The target is a BadM/Rrf2 family transcriptional regulator from Alphaproteobacteria.

Target sequence: MRLNLQTDFALRTLMHLAVNTDRRVTISEISDTFGISRNHLMKVALALSHEGFIATERGRAGGLRLARSASDIQLGHVVRRMEGNTALVECFPGGAGGCRISPTCRLRGALAEALEAFFTTLDSWSVADLVRGNAPLQEMLGAGAAA

Starting minibinder: SKRRRKIRAYFLFFANALGDDAPDEYEREFIEAAEASPELAEALQDDYDPEDPFLPMMDFYLDFSRRFKARKAAQ

Predicted structure:
Amino acid sequence: MRLNLQTDFALRTLMHLAVNTDRRVTISEISDTFGISRNHLMKVALALSHEGFIATERGRAGGLRLARSASDIQLGHVVRRMEGNTALVECFPGGAGGCRISPTCRLRGALAEALEAFFTTLDSWSVADLVRGNAPLQEMLGAGAAA
Amino acid sequence: SKRRRKIRAYFLFFANALGDDAPDEYEREFIEAAEASPELAEALQDDYDPEDPFLPMMDFYLDFSRRFKARKAAQ
Repeated sequence: MRLNLQTDFALRTLMHLAVNTDRRVTISEISDTFGISRNHLMKVALALSHEGFIATERGRAGGLRLARSASDIQLGHVVRRMEGNTALVECFPGGAGGCRISPTCRLRGALAEALEAFFTTLDSWSVADLVRGNAPLQEMLGAGAAA
Repeated sequence: SKRRRKIRAYFLFFANALGDDAPDEYEREFIEAAEASPELAEALQDDYDPEDPFLPMMDFYLDFSRRFKARKAAQ
């Protein structure tokens, strides 16, 4: 199982915003911090804003901030939204759906249960949990602003 | 116009990235609304912040998209 690239970048963006709540954060800053192209981050910011995870700051120049407390952003919700309708196997919603034994296939049921357990686990984690009490991470992500 | 072409380029980027259906009515109404917006007029000036107008345009698109879809659902 592999998360798409946009999901990975979305999670990194949220962590960066969770560390840097006291100042303006720009797409260019996040691009420099993580080595992610501006074009990718523009799509990530659009998707995160559309889903209500981030917002722009007031003012003409703008900037990014979390739309809710980092403790209110569950990782499972982020991953579900960023992965969209990508199916794990053909017979899942969003898959090709060409499996001839799909009506009688217990494998689909087992995989659906495993996928639900994966998201249920991530739902117990918040963005705040990723950065809380992690001084090395907070220093690395916050240091970009100090330079 | 140069400004209109820039607005259309942003529209196409946002619509494609979100998978929004973009009939001619939707595109035309967006461009007209964006051209009339005082906020976007400032953001589209040549001497605007180096971050360029992406975030103001994104915010405008998302608000417009929500209102347009709500109006069509009510018809």

All structures here, and all gains, losses and ties, are computed estimates rather than measurements.

## Variant 1: A17I + L18A

In binder helix 1, A17 grazes target L46, and L18 packs against target L46 and H50. Computed scoring places A17I + L18A far below the starting design, which remains the current lead. No reliable pose emerges. Shortening L18 may uncover a hydrophobic patch, and a branched isoleucine may crowd position 17.

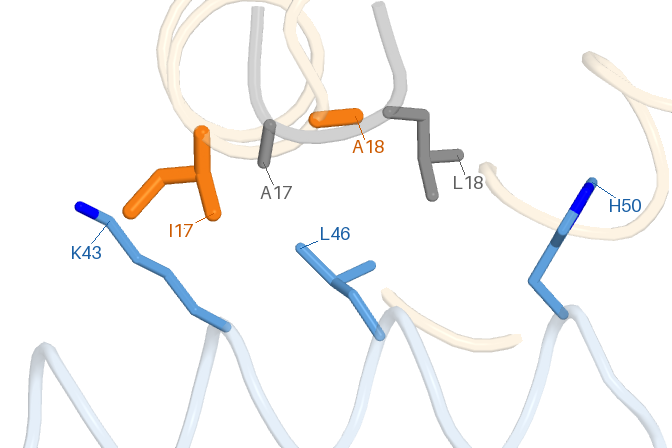
A17I + L18A beside target K43, L46 and H50, with old side chains gray, new ones orange and target residues blue. Here and below, any dashes link polar atoms that lie close in one sampled model; the text counts only contacts that most of the models share.

## Variant 2: P50D

Binder P50, at the start of helix 4, has no consistent target contact. The P50D variant's predicted affinity decreases, and the edit is dropped. Its placement on the target is uncertain. Contacts do not explain the loss, though proline's rigidity may help position the residues that follow.

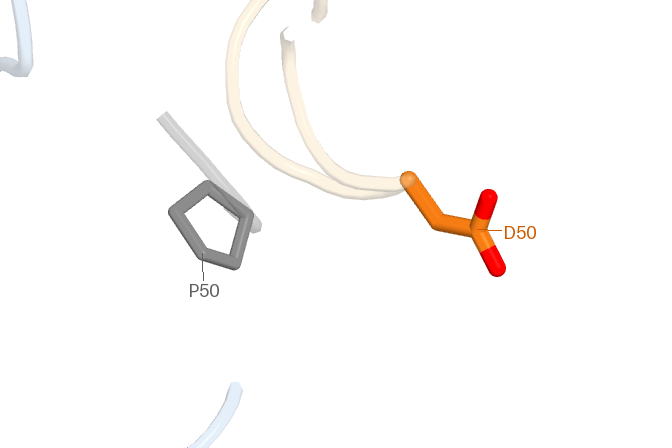
P50D, overlaid on the earlier pose, with no target residue close enough to draw.

## Variant 3: A17L + F54L

Binder A17 brushes target L46, while F54 in helix 4 rests on target I27 and M42. Judged against the current lead, the variant's modelled hold is looser, so neither edit stays. There is no dependable pose. Leucine may cover less of the nonpolar surface than the F54 ring does, or be too large at 17.

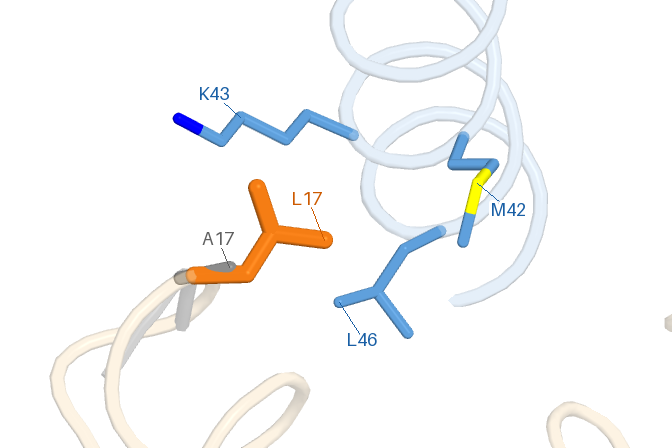
A17L, overlaid on the earlier pose, near target M42, K43 and L46.

## Variant 4: F13M + F54R

Both binder rings touch target M42: F13 in helix 1 also meets target K43, and F54 meets target I27. The prediction puts this pair far below the current lead, and it is discarded. The model cannot place it confidently. Arginine would bring positive charge onto a hydrophobic patch near target R38, a plausible cost, though F13M may contribute.

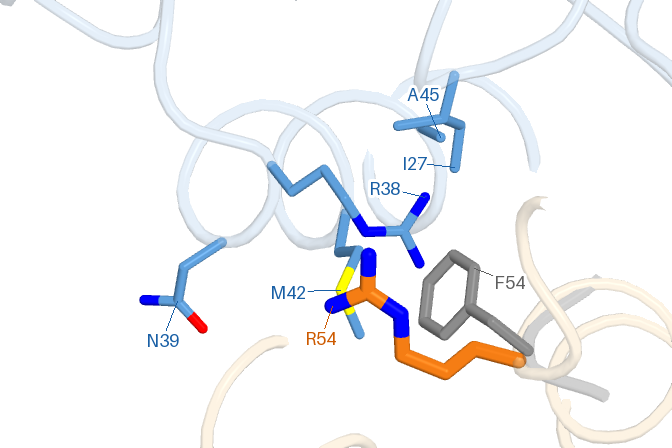
F54R, overlaid on the earlier pose, among target I27, R38, N39, M42 and A45.

## Variant 5: P23S

Binder P23 lies in a loop and makes no steady target contact. Predicted affinity increases with P23S, which becomes the current lead. S23 also stays clear of the target, and binder M58 loses its packing on target S49. These contacts do not account for the gain; a more flexible loop might let the helices settle differently.

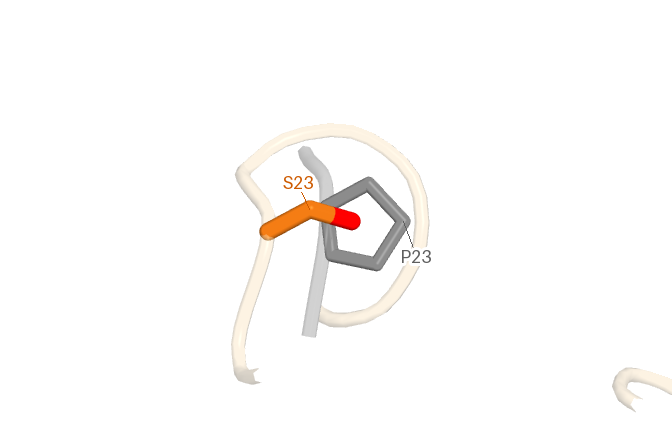
P23S, with no target residue within drawing range.

## Variant 6: E39D + E51L

Binder E39, in helix 3, barely reaches target R58. E51, in helix 4, packs against and hydrogen-bonds to target T26 and S28. The computed hold is about as firm as before, and the current lead is kept. D39 still only skims target R58, L51 packs on target R38, and binder M58 regains target S49. New packing may offset the lost hydrogen bonds.

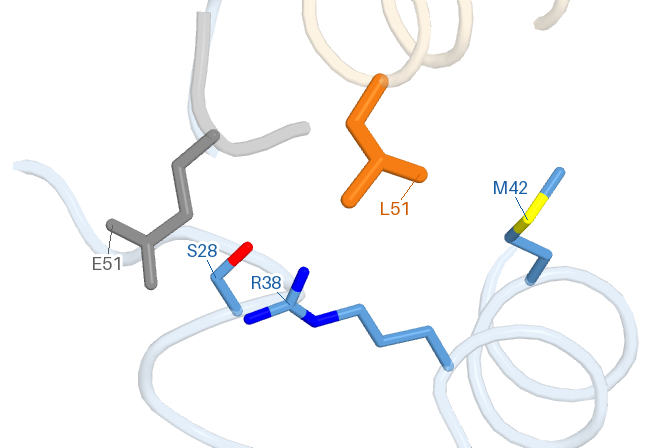
E51L near target S28, R38 and M42, with the old binder overlaid on the new pose.

## Variant 7: L18M + L55F

Binder L18 covers target L46 and H50, while L55 in helix 4 nestles against target T56, G63 and L64. Computed scoring places the pair far below the current lead, and both edits are set aside. No trustworthy pose is found. A rigid ring may fit poorly where leucine lies close to the target's strands and backbone, but the two effects are not separated.

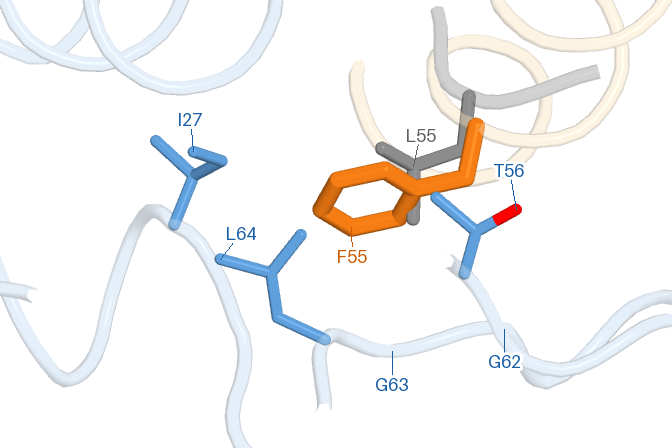
L55F with target I27, T56, G62, G63 and L64.

## Variant 8: A17G + P56R

Binder A17 lightly touches target K43 and L46, and P56 in helix 4 has no regular contact. The variant's predicted affinity increases, and both edits enter the current lead. G17 keeps the same light contacts, R56 packs on target R58, and binder E51 gains packing and a backbone hydrogen bond with target I27. Replacing proline restores a backbone NH and may relax helix 4, although either edit could be responsible.

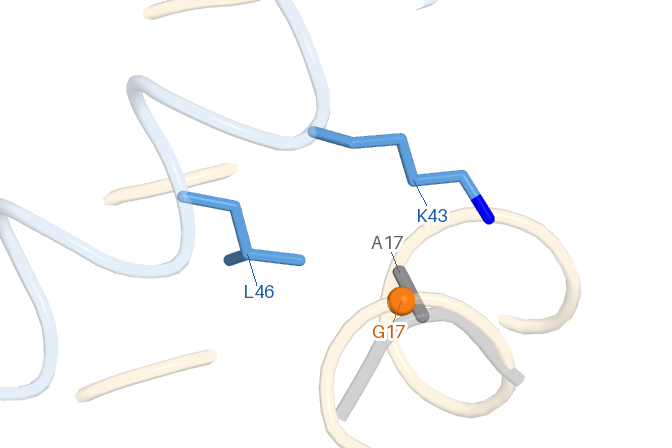
A17G next to target K43 and L46.

## Variant 9: E51Q + F54K

Binder E51 packs on target T26 and I27, hydrogen-bonds to target S28 and the I27 backbone, and forms a salt bridge with target R38. F54 lies on target I27 and M42. The modelled hold is far looser, so the current lead stands. The pose is unresolved. The pair removes an acid near target R38 and puts a positive charge on nonpolar surface, both plausibly unfavorable.

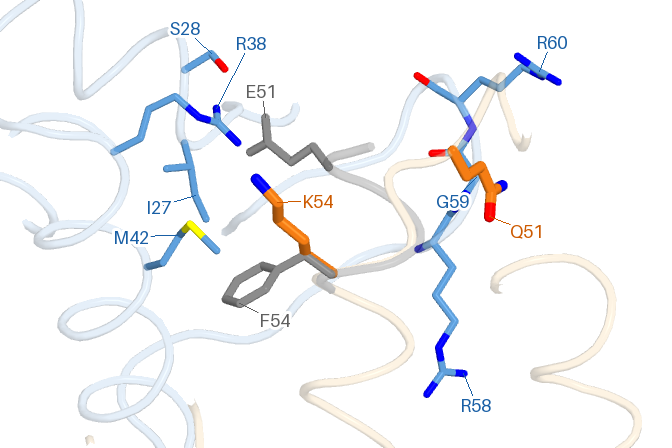
E51Q + F54K, overlaid on the earlier pose, with target I27, S28, R38, M42, R58, G59 and R60.

## Variant 10: E51N + F54I

The same binder positions change: E51, which engages target T26, I27, S28 and R38, and F54, which spans target I27 and M42. The prediction ranks this pair far below the current lead, and it is not kept. N51 hydrogen-bonds to target S28 and R38, but I54 reaches only target M42. Binder L55 and M58 also pick up target M42, and L55 adds target G62. Neither new residue packs on target I27, which may explain the loss.

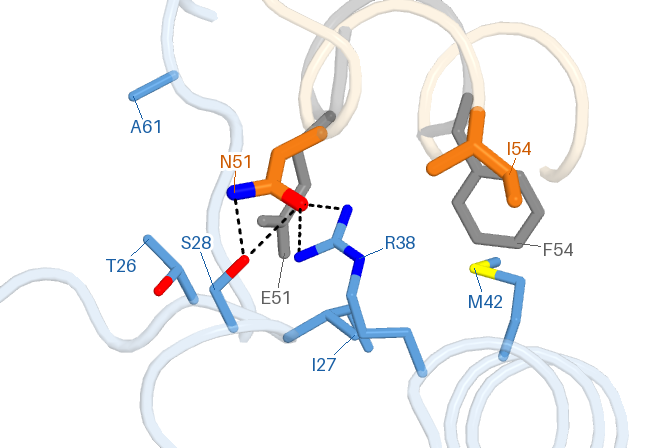
E51N + F54I with target T26, I27, S28, R38, M42 and A61.

## Variant 11: Y48L

Binder Y48, in the loop before helix 4, has no lasting target contact in the current lead. Predicted affinity is essentially maintained with Y48L, and the edit is not adopted. L48 makes no lasting contact either, so the ring appears dispensable here.

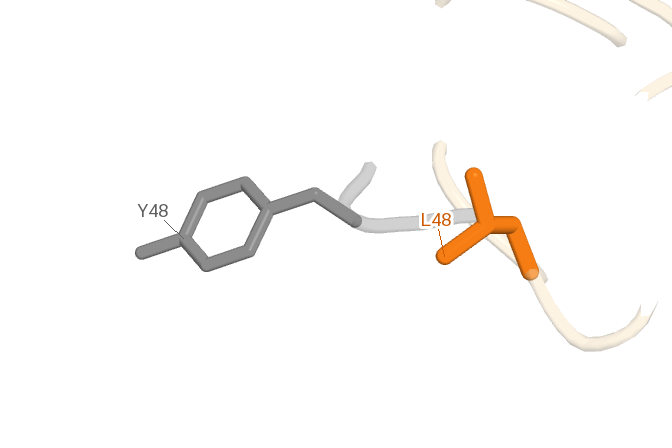
Y48L, with the old binder overlaid on the new pose and no target residue near enough to show.

## Variant 12: P53E + F68Y

Binder P53 and F68 both belong to helix 4, and neither steadily touches the target. Judged against the current lead, the computed hold is firmer, and both edits carry forward. The new side chains also stay off the target, but binder D52 gains a hydrogen bond to the backbone of target G62. The effect looks indirect, perhaps a shift at the start of the helix once the neighboring proline is gone.

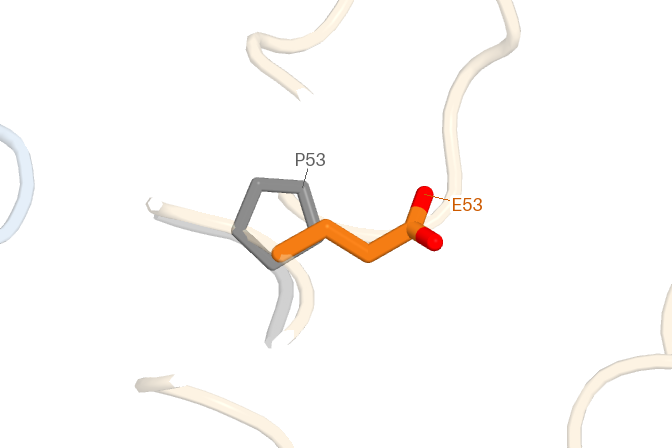
P53E, with no target residue close enough to appear.

## Variant 13: F13E + L55F

Binder F13 packs on target M42 and K43, and L55 on target T56, G62, G63 and L64. Computed scoring places the pair below the current lead, which is retained. E13 makes no steady contact. F55 keeps target T56 and L64 but trades the glycines for I27 and A45. Binder E51 and D52 lose their backbone hydrogen bonds to target S28 and G62, respectively. The larger ring may displace this end of helix 4, though F13E could share the cost.

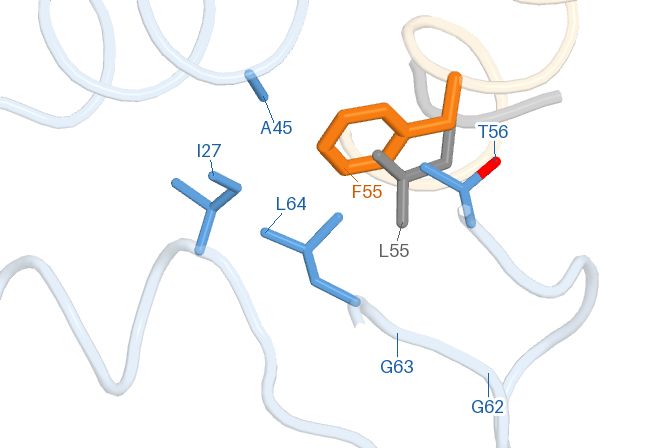
L55F among target I27, A45, T56, G62, G63 and L64.

## Variant 14: F14L

Binder F14, in helix 1, packs against target L46. The F14L variant's predicted affinity holds about steady, and F14 stays in the current lead. L14 makes the same contact, suggesting that this spot needs hydrophobic bulk but not necessarily a ring.

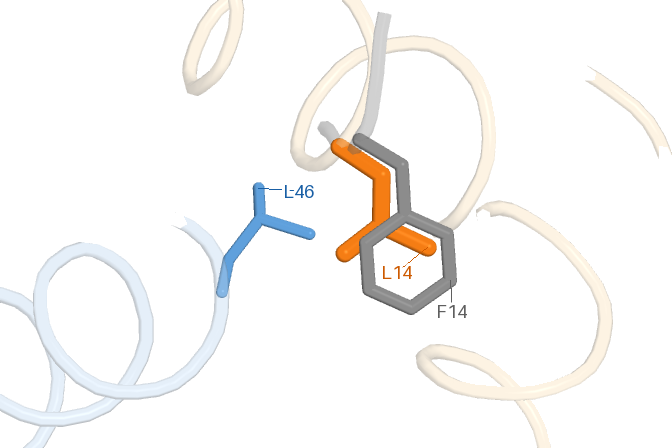
F14L beside target L46.

## Variant 15: F13S + E51Y

Binder F13 leans on target M42 and K43. E51 packs on target T26 and I27 and hydrogen-bonds to target I27 and S28. The modelled hold is neither clearly firmer nor looser, and the current lead is unchanged. S13 loses steady contact, while Y51 hydrogen-bonds to target R38 and packs on target R38, M42 and A61. Binder D49 gains target R60 and A61, but F54 leaves target I27. Tyrosine may replace some of the cover that F13 gave target M42.

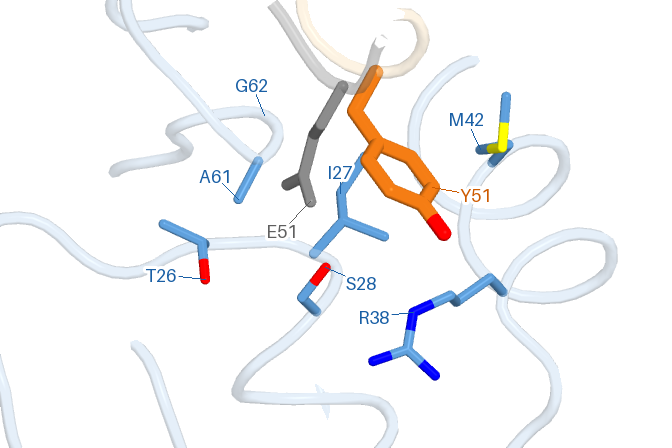
E51Y with target T26, I27, S28, R38, M42, A61 and G62.

## Variant 16: L12R + Y68F

Neither binder L12 in helix 1 nor Y68 in helix 4 contacts the target consistently. The prediction puts the pair about level with the current lead, and it is not taken up. R12 and F68 stay off the interface too. Restoring F68 at no evident cost hints that P53E mattered more in variant 12, although L12R clouds the comparison.

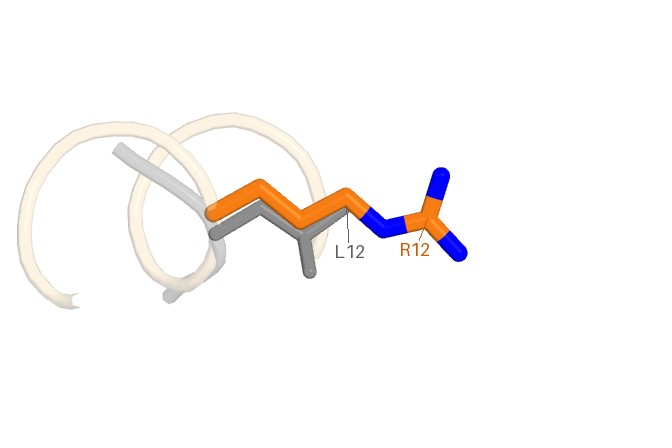
L12R, with no target residue close enough to draw.

## Variant 17: E51D + D59S

Binder E51 engages target T26, I27 and S28, while D59 in helix 4 packs on and hydrogen-bonds to target T56. Predicted affinity is roughly maintained, so the current lead continues. D51 keeps target T26 and S28, loses I27 and forms a salt bridge with R38. S59 only grazes target T56. The shorter acid seems to suit this polar site, and its salt bridge may balance the lost contacts.

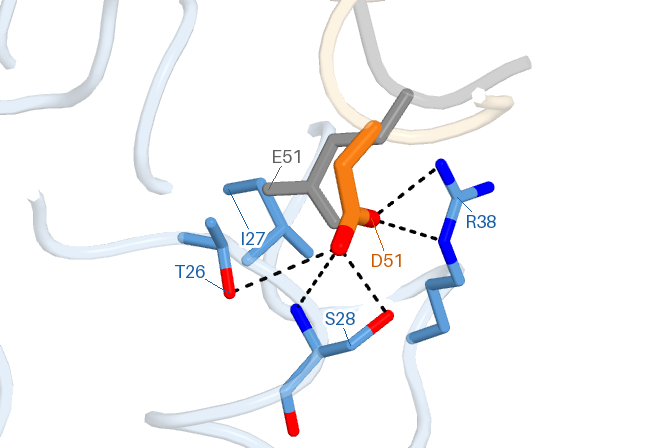
E51D near target T26, I27, S28 and R38.

## Variant 18: L18K + E51Y

Binder L18 sits on target L46 and H50, and E51 on target T26, I27 and S28. Against the current lead, the computed hold is looser, and both edits are dropped. K18 keeps target H50 but loses L46. Y51 packs on target I27, S28, R38, M42 and A61 without hydrogen bonds, and binder F54 again leaves target I27. Since E51Y was tolerated in variant 15, charged lysine at a hydrophobic contact is the likelier cause.

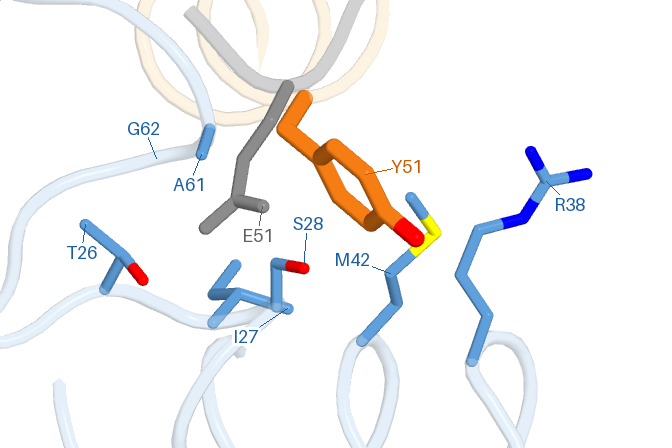
E51Y amid target T26, I27, S28, R38, M42, A61 and G62.

## Variant 19: G17D + L18M

Binder G17 just brushes target K43 and L46, and L18 packs on target L46 and H50. Computed scoring places the pair about level with the current lead, and neither edit is adopted. D17 packs on target K43 and L46, and M18 preserves both of leucine's contacts. Methionine seems an adequate hydrophobic substitute, which points toward L55F as the problem in variant 7.

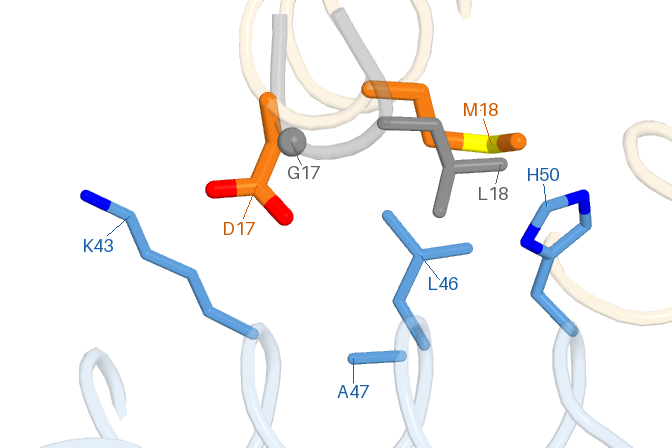
G17D + L18M beside target K43, L46, A47 and H50.

## The final design

The best design is variant 12, carrying A17G + P23S + P53E + P56R + F68Y. It is predicted to bind far better than the start, with a confidently modelled interface.

Final sequence: SKRRRKIRAYFLFFANGLGDDASDEYEREFIEAAEASPELAEALQDDYDPEDEFLRMMDFYLDFSRRYKARKAAQ

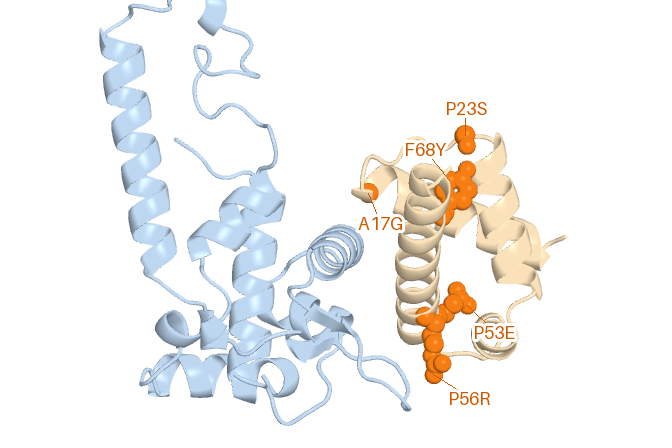
The whole final complex, with the target pale blue, the binder pale orange and side chains that differ from the start as orange spheres.

## What the predictions favor

The predictions favor hydrophobic cover of the target helix bearing M42, L46 and H50, supplied by binder F13, F14, L18, F54, M58 and L62. Position 14 accepts leucine, and position 18 can take methionine, while variants with alanine or lysine at 18 fare worse. F13 appears replaceable alongside E51Y. M58 and L62 are untested.

Binder F54, spanning target I27 and M42, and L55, against target T56 and G62 to L64, look best left alone. Every variant changing either loses predicted affinity, though always with a second edit present. Positive charge at 54 and a ring at 55 are choices to avoid, as, less certainly, are bulky aliphatic residues at 17.

Polar contacts border this core. Binder E51 hydrogen-bonds to target I27 and S28, D52 to target G62, D59 to target T56 and N16 to target K43, and D52 forms a salt bridge with target R24. Position 51 is adaptable, with aspartate, leucine and tyrosine each appearing in a neutral variant.

Every predicted gain includes replacing a binder proline that has no steady target contact, at 23, 53 or 56, though only P23S is isolated. P50D goes the other way, so the predictions favor keeping P50 and the hydrophobic core while adjusting the backbone around them.